# Side-chain chemistry of a minibinder for NifY

The target was the protein NifY from Klebsiella pneumoniae.

Target sequence: MSDNDTLFWRMLALFQSLPDLQPAQIVDWLAQESGETLTPERLATLTQPQLAASFPSATAVMSPARWSRVMASLQGALPAHLRIVRPAQRTPQLLAAFCSQDGLVINGHFGQGRLFFIYAFDEQGGWLYDLRRYPSAPHQQEANEVRARLIEDCQLLFCQEIGGPAAARLIRHRIHPMKAQPGTTIQAQCEAINTLLAGRLPPWLAKGLTGITLWKNAFFNPCFVLVAR

Starting binder sequence: NEEEEEEEFAEMYIESFIVLERMEQRGASDETIDKFLELVVKVFLMGDRSPELIEELKKLFKEYQ

Modelled complex:
């Protein structure tokens, strides 16, 4: 992961820890304390006493737990929904990409999405496998092809919205697009996938579980639950 | 009935990926494949089950048997 990507995910976690401050306030505050250019190394040198003395809000309530989350984010000890896991003895059976703005809710439009949260699954459950971003650098490639290639190792894509041409592009990459109901969390969708893989399927749905056939049947079957069955 | 109809559409969707594989193996153009996949999206992901679209889909299934 590049320094720019490392910085991005730390800042996202930090913004989520300080929801009552504007992102610009947080960036200005950190720049004053660490220097003009924010880097992962400079963020990791900041101390809680230093930051508490210059905290930019008179009205925000800063509990010890809240400070702990702020300091963890700056040091790269990210919350679980932003922390990549590599289990030593588990091989993914299925990868699913989620279009999300925060890593918690499936609220991204695929054709506009810049953040993709990759979860891996086996019979025992799911784990955050990777964090991916649409590239910032200029390119000549068609945007939906770039997004499809970014997640080409995945069998499933979950999003709030997707257009027909983008969906066709994904299917060509053997990625099955799925629109989630508004408000669906990534956690709830992961639980639905775990239920599917744990063998709680109708017999016709369980057919082809190890191949493209099974996951397609799951998405056209009303038994495939996205949220709150 | 509705259960038989939904099962038939699930089988057609599965067949679509077999056809896609055959199109690629036989060197179908990118344009041909893209047109087929937009049809698949309309019928199976957007739920447009008009007889015209289903008939067009079935013609492609036969063509790539």
């Amino acid at each position: 992961m590049s320094d720019n990507d490392t910085l991005f995910w730390r800042m996202l976690a930090l913004f989520q820890s300080l929801p009552d401050l504007q992102p610009a306030q947080i960036v200005d505050w950190l720049a004053q304390e660490s220097g003009e250019t924010l880097t992962p190394e400079r963020l990791a040198t900041l101390t809680q006493p230093q930051l508490a003395a210059s905290f930019p809000s008179a009205t925000a309530v800063m509990s010890p737990a809240r400070w702990s989350r702020v300091m963890a984010s700056l040091q790269g000890a990210l919350p679980a929904h932003l922390r990549i896991v590599r289990p030593a003895q588990r091989t993914p059976q299925l990868l699913a990409a989620f279009c999300s703005q925060d890593g918690l809710v499936i609220n991204g439009h695929f054709g506009q999405g810049r953040l993709f949260f990759i979860y891996a699954f086996d019979e025992q459950g799911g784990w955050l496998y990777d964090l991916r971003r649409y590239p910032s650098a200029p390119h000549q490639q068609e945007a939906n092809e770039v997004r499809a290639r970014l997640i080409e190792d995945c069998q499933l894509l979950f999003c709030q919205e997707i257009g027909g041409p983008a969906a066709a592009r994904l299917i060509r990459h053997r990625i099955h697009p799925m629109k989630a109901q508004p408000g669906t969390t990534i956690q709830a969708q992961c639980e639905a996938i775990n239920t599917l893989l744990a063998g709680r399927l109708p017999p016709w749905l369980a057919k082809g579980l190890t191949g493209i056939t099974l996951w397609k049947n799951a998405f056209f079957n009303p038994c495939f639950v996205l949220v709150a069955r | 009935n509705e259960e038989e109809e939904e099962e038939e559409f699930a089988e057609m969707y599965i067949e679509s990926f077999i056809v896609l594989e055959r199109m690629e193996q036989r060197g179908a153009s990118d344009e041909t494949i893209d047109k087929f996949l937009e049809l698949v999206v309309k019928v199976f992901l957007m739920g447009d089950r008009s007889p015209e679209l289903i008939e067009e889909l079935k013609k492609l299934f036969k063509e790539y048997q």

All structures and effects on binding described here were predicted by computation, and none was measured in a laboratory.

## Variant 1

Mutating binder aspartate 30 to glutamate was predicted to be tolerated, with no real change in rank, so the starting design remained the parent. In the binder's second helix, Asp30 had rested against target Arg172 and formed a salt bridge with it. Glutamate, one methylene longer, kept the bridge, suggesting that either acid could serve. The binder also shifted, bringing its Glu11 and Ile14 against target Lys216 without evident benefit.

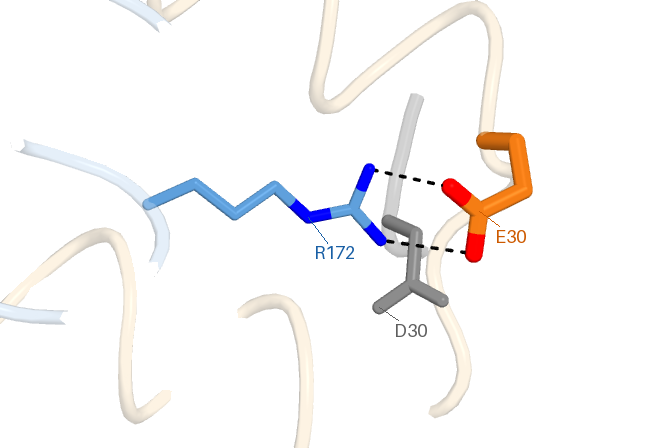
Binder aspartate 30 (old side chain, gray) to glutamate (new side chain, orange), with target Arg172 in blue. Here and below, any dashes link polar atoms that lie close in one sampled model; some don't hold up in repeat predictions, and the text doesn't count them.

## Variant 2

Aspartate 30 to glutamate, combined with glutamate 38 to alanine, ranked level with the parent and was not kept. Binder Glu30 again paired with target Arg172. Further along the second helix, Glu38 had only grazed target Ala168, and alanine made no lasting contact, so there was probably little to lose. A shifted pose added contacts between the first helix and target Leu214 and Phe224, again to no advantage.

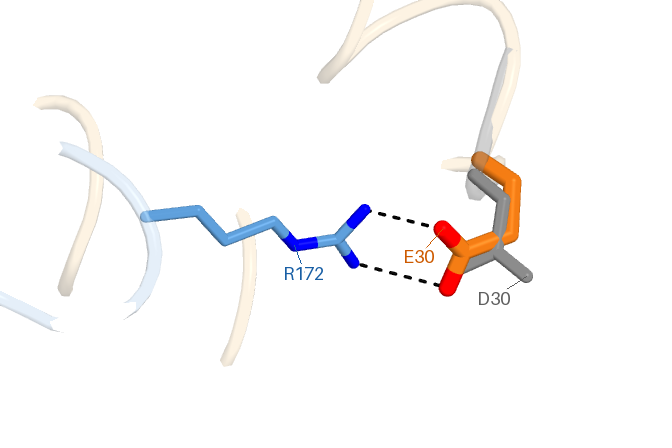
Aspartate 30 to glutamate beside target Arg172, with the old binder superimposed on the new pose.

## Variant 3

Isoleucine 14 to tyrosine, in the binder's first helix, ranked slightly better, and this variant became the parent. Isoleucine had made no stable contact, whereas the larger tyrosine just reached target Trp204. An aromatic ring can pack well against tryptophan, but the contact was faint and the whole binder moved, leaving the source of the small gain uncertain.

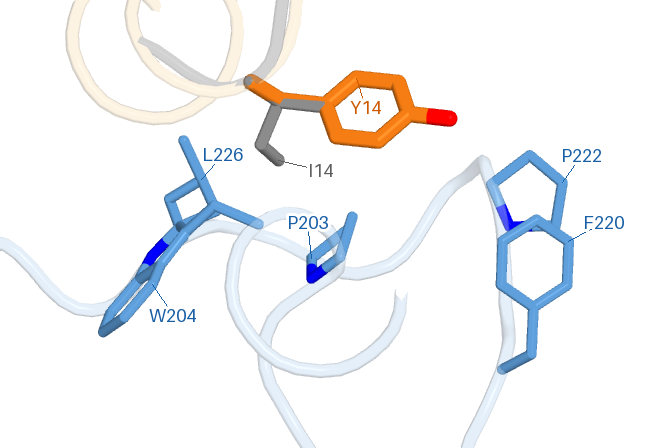
Isoleucine 14 to tyrosine near target Pro203, Trp204 and Phe220, with the old binder overlaid on the new pose.

## Variant 4

Tyrosine 14 to alanine together with isoleucine 18 to aspartate was predicted to be advantageous, and both mutations were carried forward. Where tyrosine had brushed target Trp204, alanine packed against both that residue and Pro203. One helical turn away, binder Asp18 formed a salt bridge with target Lys207, whereas isoleucine had lacked a steady partner.

A small side chain may have let the helix sit snugly against the two rings while the acid complemented a nearby positive charge. Neither mutation was tested alone, so their contributions could not be separated.

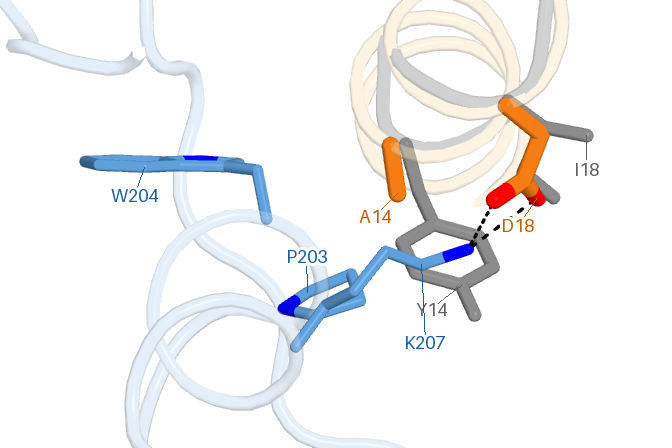
Tyrosine 14 to alanine and isoleucine 18 to aspartate with target Pro203, Trp204 and Lys207, the old binder aligned to the new pose.

## Variant 5

Alanine 10 to aspartate, aspartate 30 to glutamate and phenylalanine 44 to histidine jointly ranked better, giving a new parent. In the first helix, Ala10 had skimmed target Pro203, Trp204 and Phe220, and aspartate packed more fully against the first two. Binder Glu30 preserved the bridge to target Arg172, while position 44 had no steady contact before or after. Binder Leu37 and Val40 also settled against target Ile171.

The added packing offered a plausible explanation. Glu30 had been neutral earlier, but the gain could not be assigned to any one mutation.

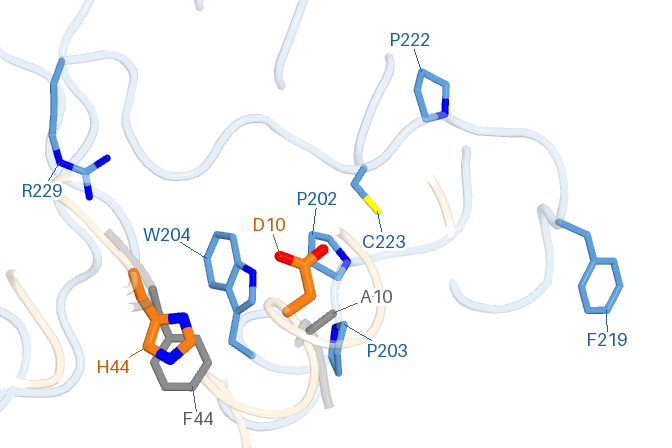
Alanine 10 to aspartate and phenylalanine 44 to histidine, with target residues including Pro202, Pro203, Trp204 and Arg229.

## Variant 6

Lysine 35 to arginine, leucine 45 to valine and lysine 59 to alanine left the rank essentially unchanged, and the parent was retained. Binder positions 35 and 59, in the second and third helices, engaged the target in neither design. Valine kept the contact that binder Leu45 had made with target Pro177, suggesting that a smaller hydrophobic residue sufficed. Elsewhere, gains and losses may have balanced: binder Asp10 gained a hydrogen bond to target Trp204, while binder Glu24 and Asp34 lost their bridges to target Arg174 and Arg172, respectively.

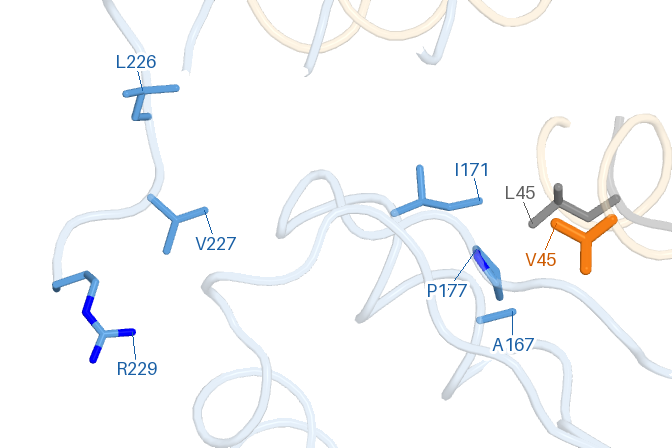
Leucine 45 to valine, with target residues including Ala167, Ile171 and Pro177.

## Variant 7

The combination of glutamate 7 to aspartate, alanine 14 to tyrosine and leucine 37 to methionine was predicted to be severely damaging and was discarded. In the parent, Glu7 had lightly touched target Arg200, Ala14 had sat against target Pro203 and Trp204, and Leu37 had lain on target Ile171 and Arg172.

The variant could not be placed reliably on the target, so its contacts could not be interpreted. Tyrosine had been acceptable at position 14 in variant 3, but may no longer have fitted the packing established since. Either accompanying mutation could also have contributed.

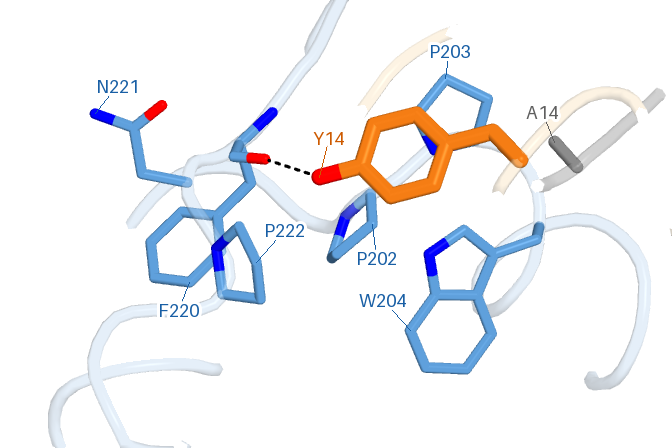
Alanine 14 to tyrosine, shown with target residues including Pro203, Trp204 and Phe220.

## Variant 8

With alanine 14 to glycine, leucine 45 to valine and methionine 46 to aspartate, the design ranked worse and was dropped. Lacking alanine's methyl group, binder Gly14 lost target Pro203 and scarcely reached Trp204. Binder Val45 made only glancing contacts around target Pro177. Binder Asp46 replaced methionine's faint contact with target Gly164 with a salt bridge to Lys179, while binder Leu37 and Val40 came away from target Ile171.

Looser packing, perhaps compounded by glycine's tendency to destabilize helices, appeared to outweigh the new charge pair.

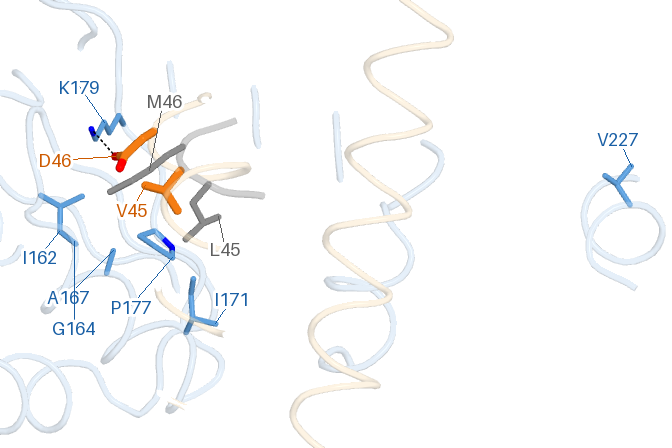
Leucine 45 to valine and methionine 46 to aspartate, with target residues including Gly164, Ile171, Pro177 and Lys179.

## Variant 9

Valine 41 to tyrosine, histidine 44 to aspartate and leucine 45 to alanine, all in the second helix, ranked far worse, and none was kept. Binder Val41 had nestled against target Ala167, Ala168 and Ile171, whereas tyrosine lay on Gly164 and Ala167. Binder Ala45 lost leucine's contact with target Pro177, and the previously unengaged position 44 gained a salt bridge and a backbone hydrogen bond to target Arg229.

The binder shifted, and its first helix lost contacts with target Pro203 and Trp204. Enlarging one hydrophobic residue while shrinking another probably spoiled the fit, although the new acid might also have favored the displaced pose.

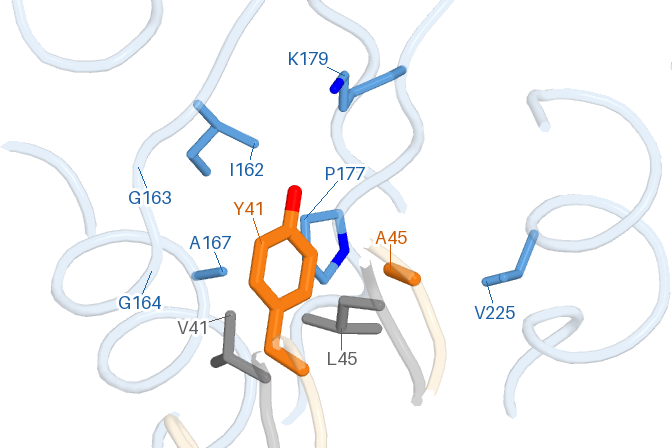
Valine 41 to tyrosine and leucine 45 to alanine, with target residues including Gly164, Ala167 and Pro177.

## Variant 10

On its own, isoleucine 33 to tryptophan was predicted to be damaging, so the parent stood. Both side chains packed from the second helix against target Arg172, and the differences lay elsewhere. Binder Asp10 lost target Pro203, and binder Phe17 left target Arg174 and His176 for Trp204. The bulky indole may have disturbed the seating of the neighboring helix in ways that the new contacts did not offset.

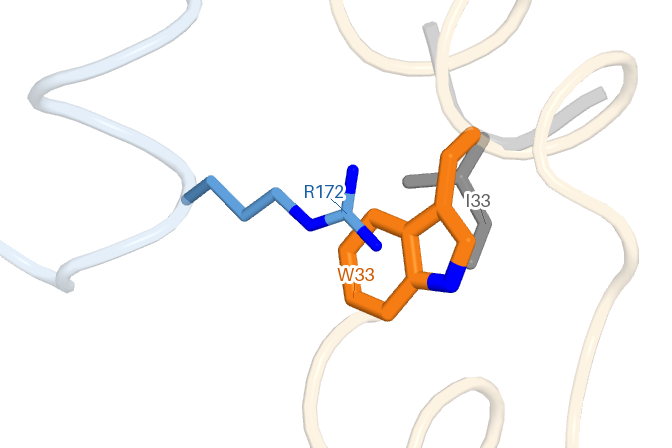
Isoleucine 33 to tryptophan beside target Arg172.

## Variant 11

Changing glutamate 24 to tryptophan made the design rank far worse, and it was set aside. Glu24, in the first helix, had formed a salt bridge with target Arg174, while tryptophan merely brushed target Arg172. Binder Glu21 picked up a bridge to Arg174, but binder Leu20 lost its packing on that arginine, and binder Phe17 lost target Ile171 and His176.

Variant 6 had lost the Glu24 bridge without a net penalty, so the damage here probably also reflected the large ring and the disrupted packing nearby.

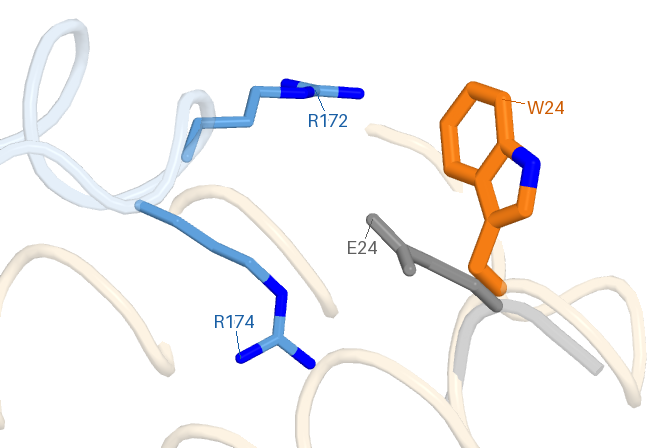
Glutamate 24 to tryptophan with target Arg172 and Arg174.

## Variant 12

Phenylalanine 17 to leucine with glutamate 21 to aspartate was predicted to be slightly advantageous, and both entered the parent. In the first helix, Phe17 had contacted target Ile171, Arg174 and His176, whereas leucine lay against His176 and Trp204. Binder Glu21 had hardly reached target Arg174, yet the shorter aspartate bridged both Arg174 and Lys207. Binder Asp10 also gained a hydrogen bond to target Trp204.

The pair seemed to fit the target's rings and charges a little better, though the contribution of each mutation remained unknown.

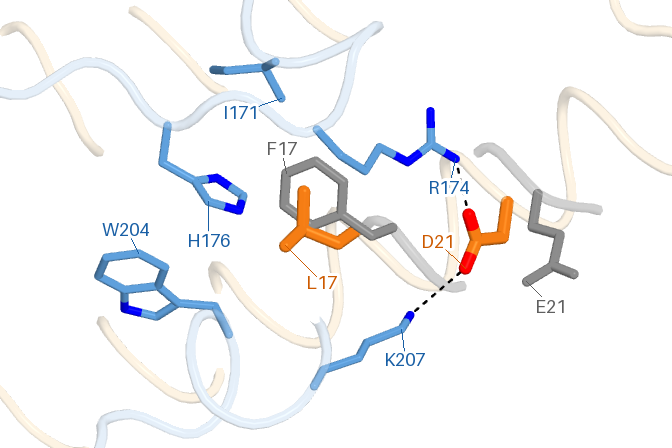
Phenylalanine 17 to leucine and glutamate 21 to aspartate with target Ile171, Arg174, His176, Trp204 and Lys207.

## Variant 13

Lysine 42 to alanine made no appreciable difference to the rank and was not adopted. Neither side chain at this second-helix position held a contact with the target, consistent with the neutral result. Binder Leu20 gained packing against target Ile171 without a discernible benefit.

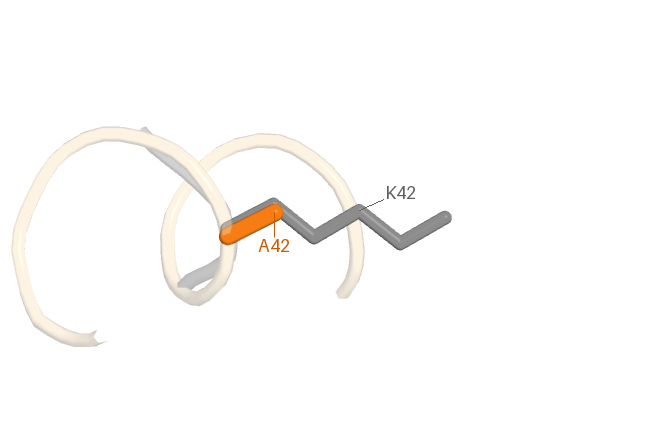
Lysine 42 to alanine, with no target residue near enough to be shown.

## Variant 14

A variant carrying glutamate 38 to alanine, leucine 45 to valine and phenylalanine 61 to histidine ranked slightly better and replaced the parent. Binder positions 38 and 61, in the second and third helices, had no stable target contacts in either design. Val45 kept leucine's contacts with target Pro177 and Lys179 and added Ala167. Nearby, binder Val41 reached target Gly164, and binder Met46 packed against target Ile162 and Gly163.

The shorter valine may have let this end of the helix approach the glycine-containing surface. However, it had also appeared in neutral and damaging combinations, so any benefit probably depended on the surrounding sequence.

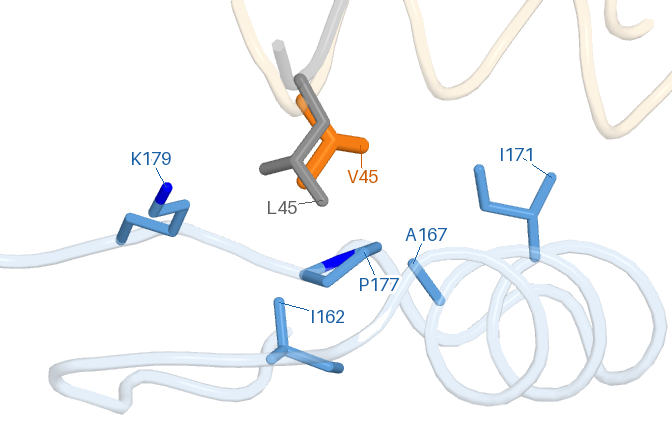
Leucine 45 to valine with target Ile162, Ala167, Ile171, Pro177 and Lys179.

## Variant 15

Glutamate 56 to glutamine and leucine 60 to isoleucine were predicted to be tolerated but brought no improvement, leaving the parent unchanged. Both were conservative mutations in the third helix, without steady target contacts before or after. Binder Glu3 gained a contact with target Phe219, while binder Asp21 lost its bridge to target Lys207 and binder Val41 lost target Gly164, with no apparent net effect.

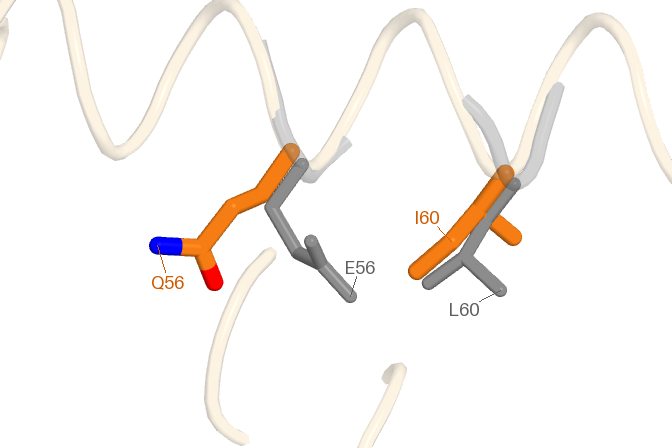
Glutamate 56 to glutamine and leucine 60 to isoleucine, with no target residue within drawing distance.

## Variant 16

Introducing leucine 17 to tyrosine and isoleucine 33 to tyrosine gave a design that ranked worse and was not carried forward. Binder Leu17 had packed against target His176 and Trp204, but tyrosine only skimmed these and their neighbors. Binder Tyr33 still lay on target Arg172. Meanwhile, binder Leu20 lost target Arg174, and the bridge from binder Asp21 to target Lys207 disappeared.

As in variant 10, added aromatic bulk may have unsettled adjacent contacts, although either position could have been responsible here.

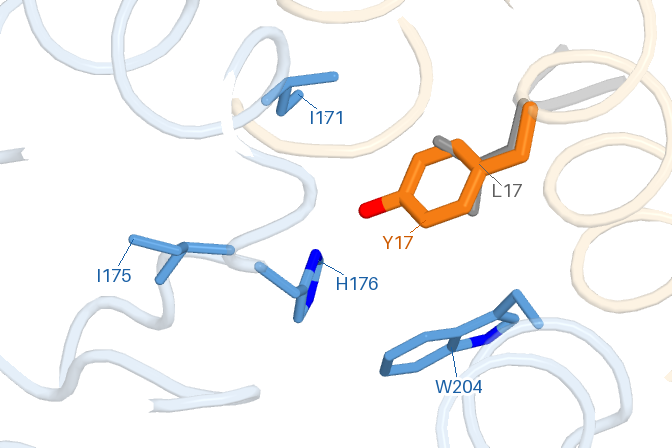
Leucine 17 to tyrosine with target Ile171, Ile175, His176 and Trp204.

## Variant 17

Aspartate 10 to glutamine plus methionine 46 to glutamate ranked about even with the parent, and neither was retained. Binder Gln10 kept target Pro202 but exchanged the packing and hydrogen bond with Trp204 for a contact with Phe220. Binder Glu46 gave up methionine's packing on target Ile162 and Gly163, only grazing Gly164 and Val227. New contacts from binder Glu6 to target Val225, and from binder Glu7 and Glu11 to target Phe220, may have compensated.

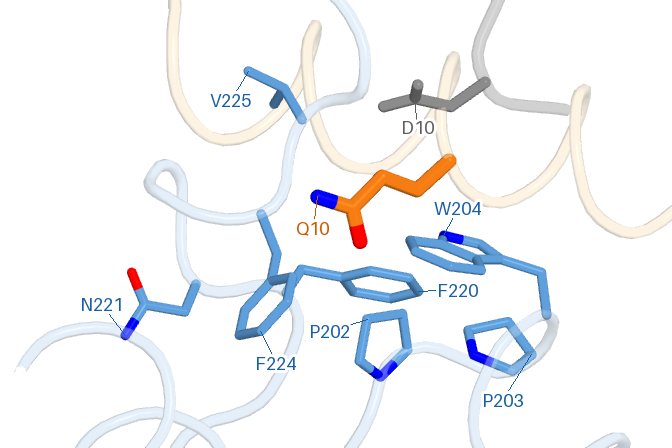
Aspartate 10 to glutamine, with target residues including Pro202, Trp204 and Phe220.

## The final design and what the predictions favored

The best design was variant 14, which ranked far better than the start and had a confidently predicted interface. It differed from the starting binder in carrying Asp10, Ala14, Leu17, Asp18, Asp21, Glu30, Ala38, His44, Val45 and His61.

Final binder sequence: NEEEEEEEFDEMYAESLDVLDRMEQRGASEETIDKFLALVVKVHVMGDRSPELIEELKKLHKEYQ

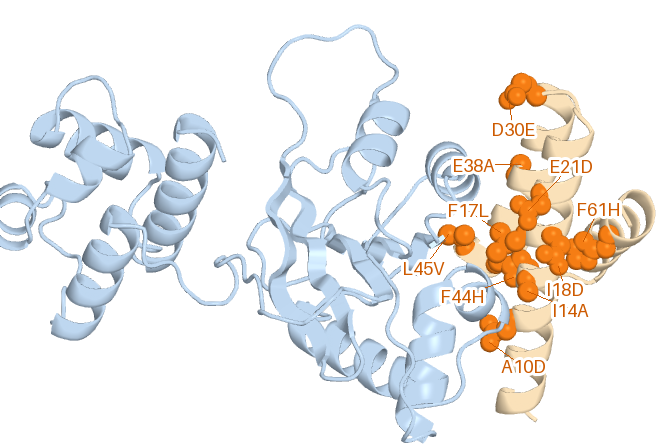
The final complex, with the target in pale blue, the binder in pale orange and side chains that differ from the start as orange spheres.

Along the binder's first helix, the predictions favored a close fit to the rings of target His176, Pro202, Pro203 and Trp204. This came from a small alanine at position 14, leucine at 17, and the unmutated Tyr13, which hydrogen-bonded to target His176. Binder Asp10 added packing and a hydrogen bond, although glutamine was tolerated there in one combination.

The target's basic residues, Arg172, Arg174 and Lys207, were matched by acids at binder positions 18, 21, 24 and 30, with either acid serving at 30. Binder Leu20, Ile33 and Leu37 supplied aliphatic packing against the arginines. Toward the end of the second helix, the favored design placed hydrophobic Val41, Val45 and Met46 over the target surface around Ile162, Gly164, Ala167 and Pro177.

The clearest mutations to avoid were tryptophan at binder positions 24 and 33, each predicted to be damaging alone. Evidence from combinations also argued against glycine or a return to tyrosine at 14, tyrosine at 17, 33 or 41, and alanine at 45. Overall, the predictions favored compact hydrophobic side chains bordered by well-placed acids, and new salt bridges did not rescue variants that gave up that packing.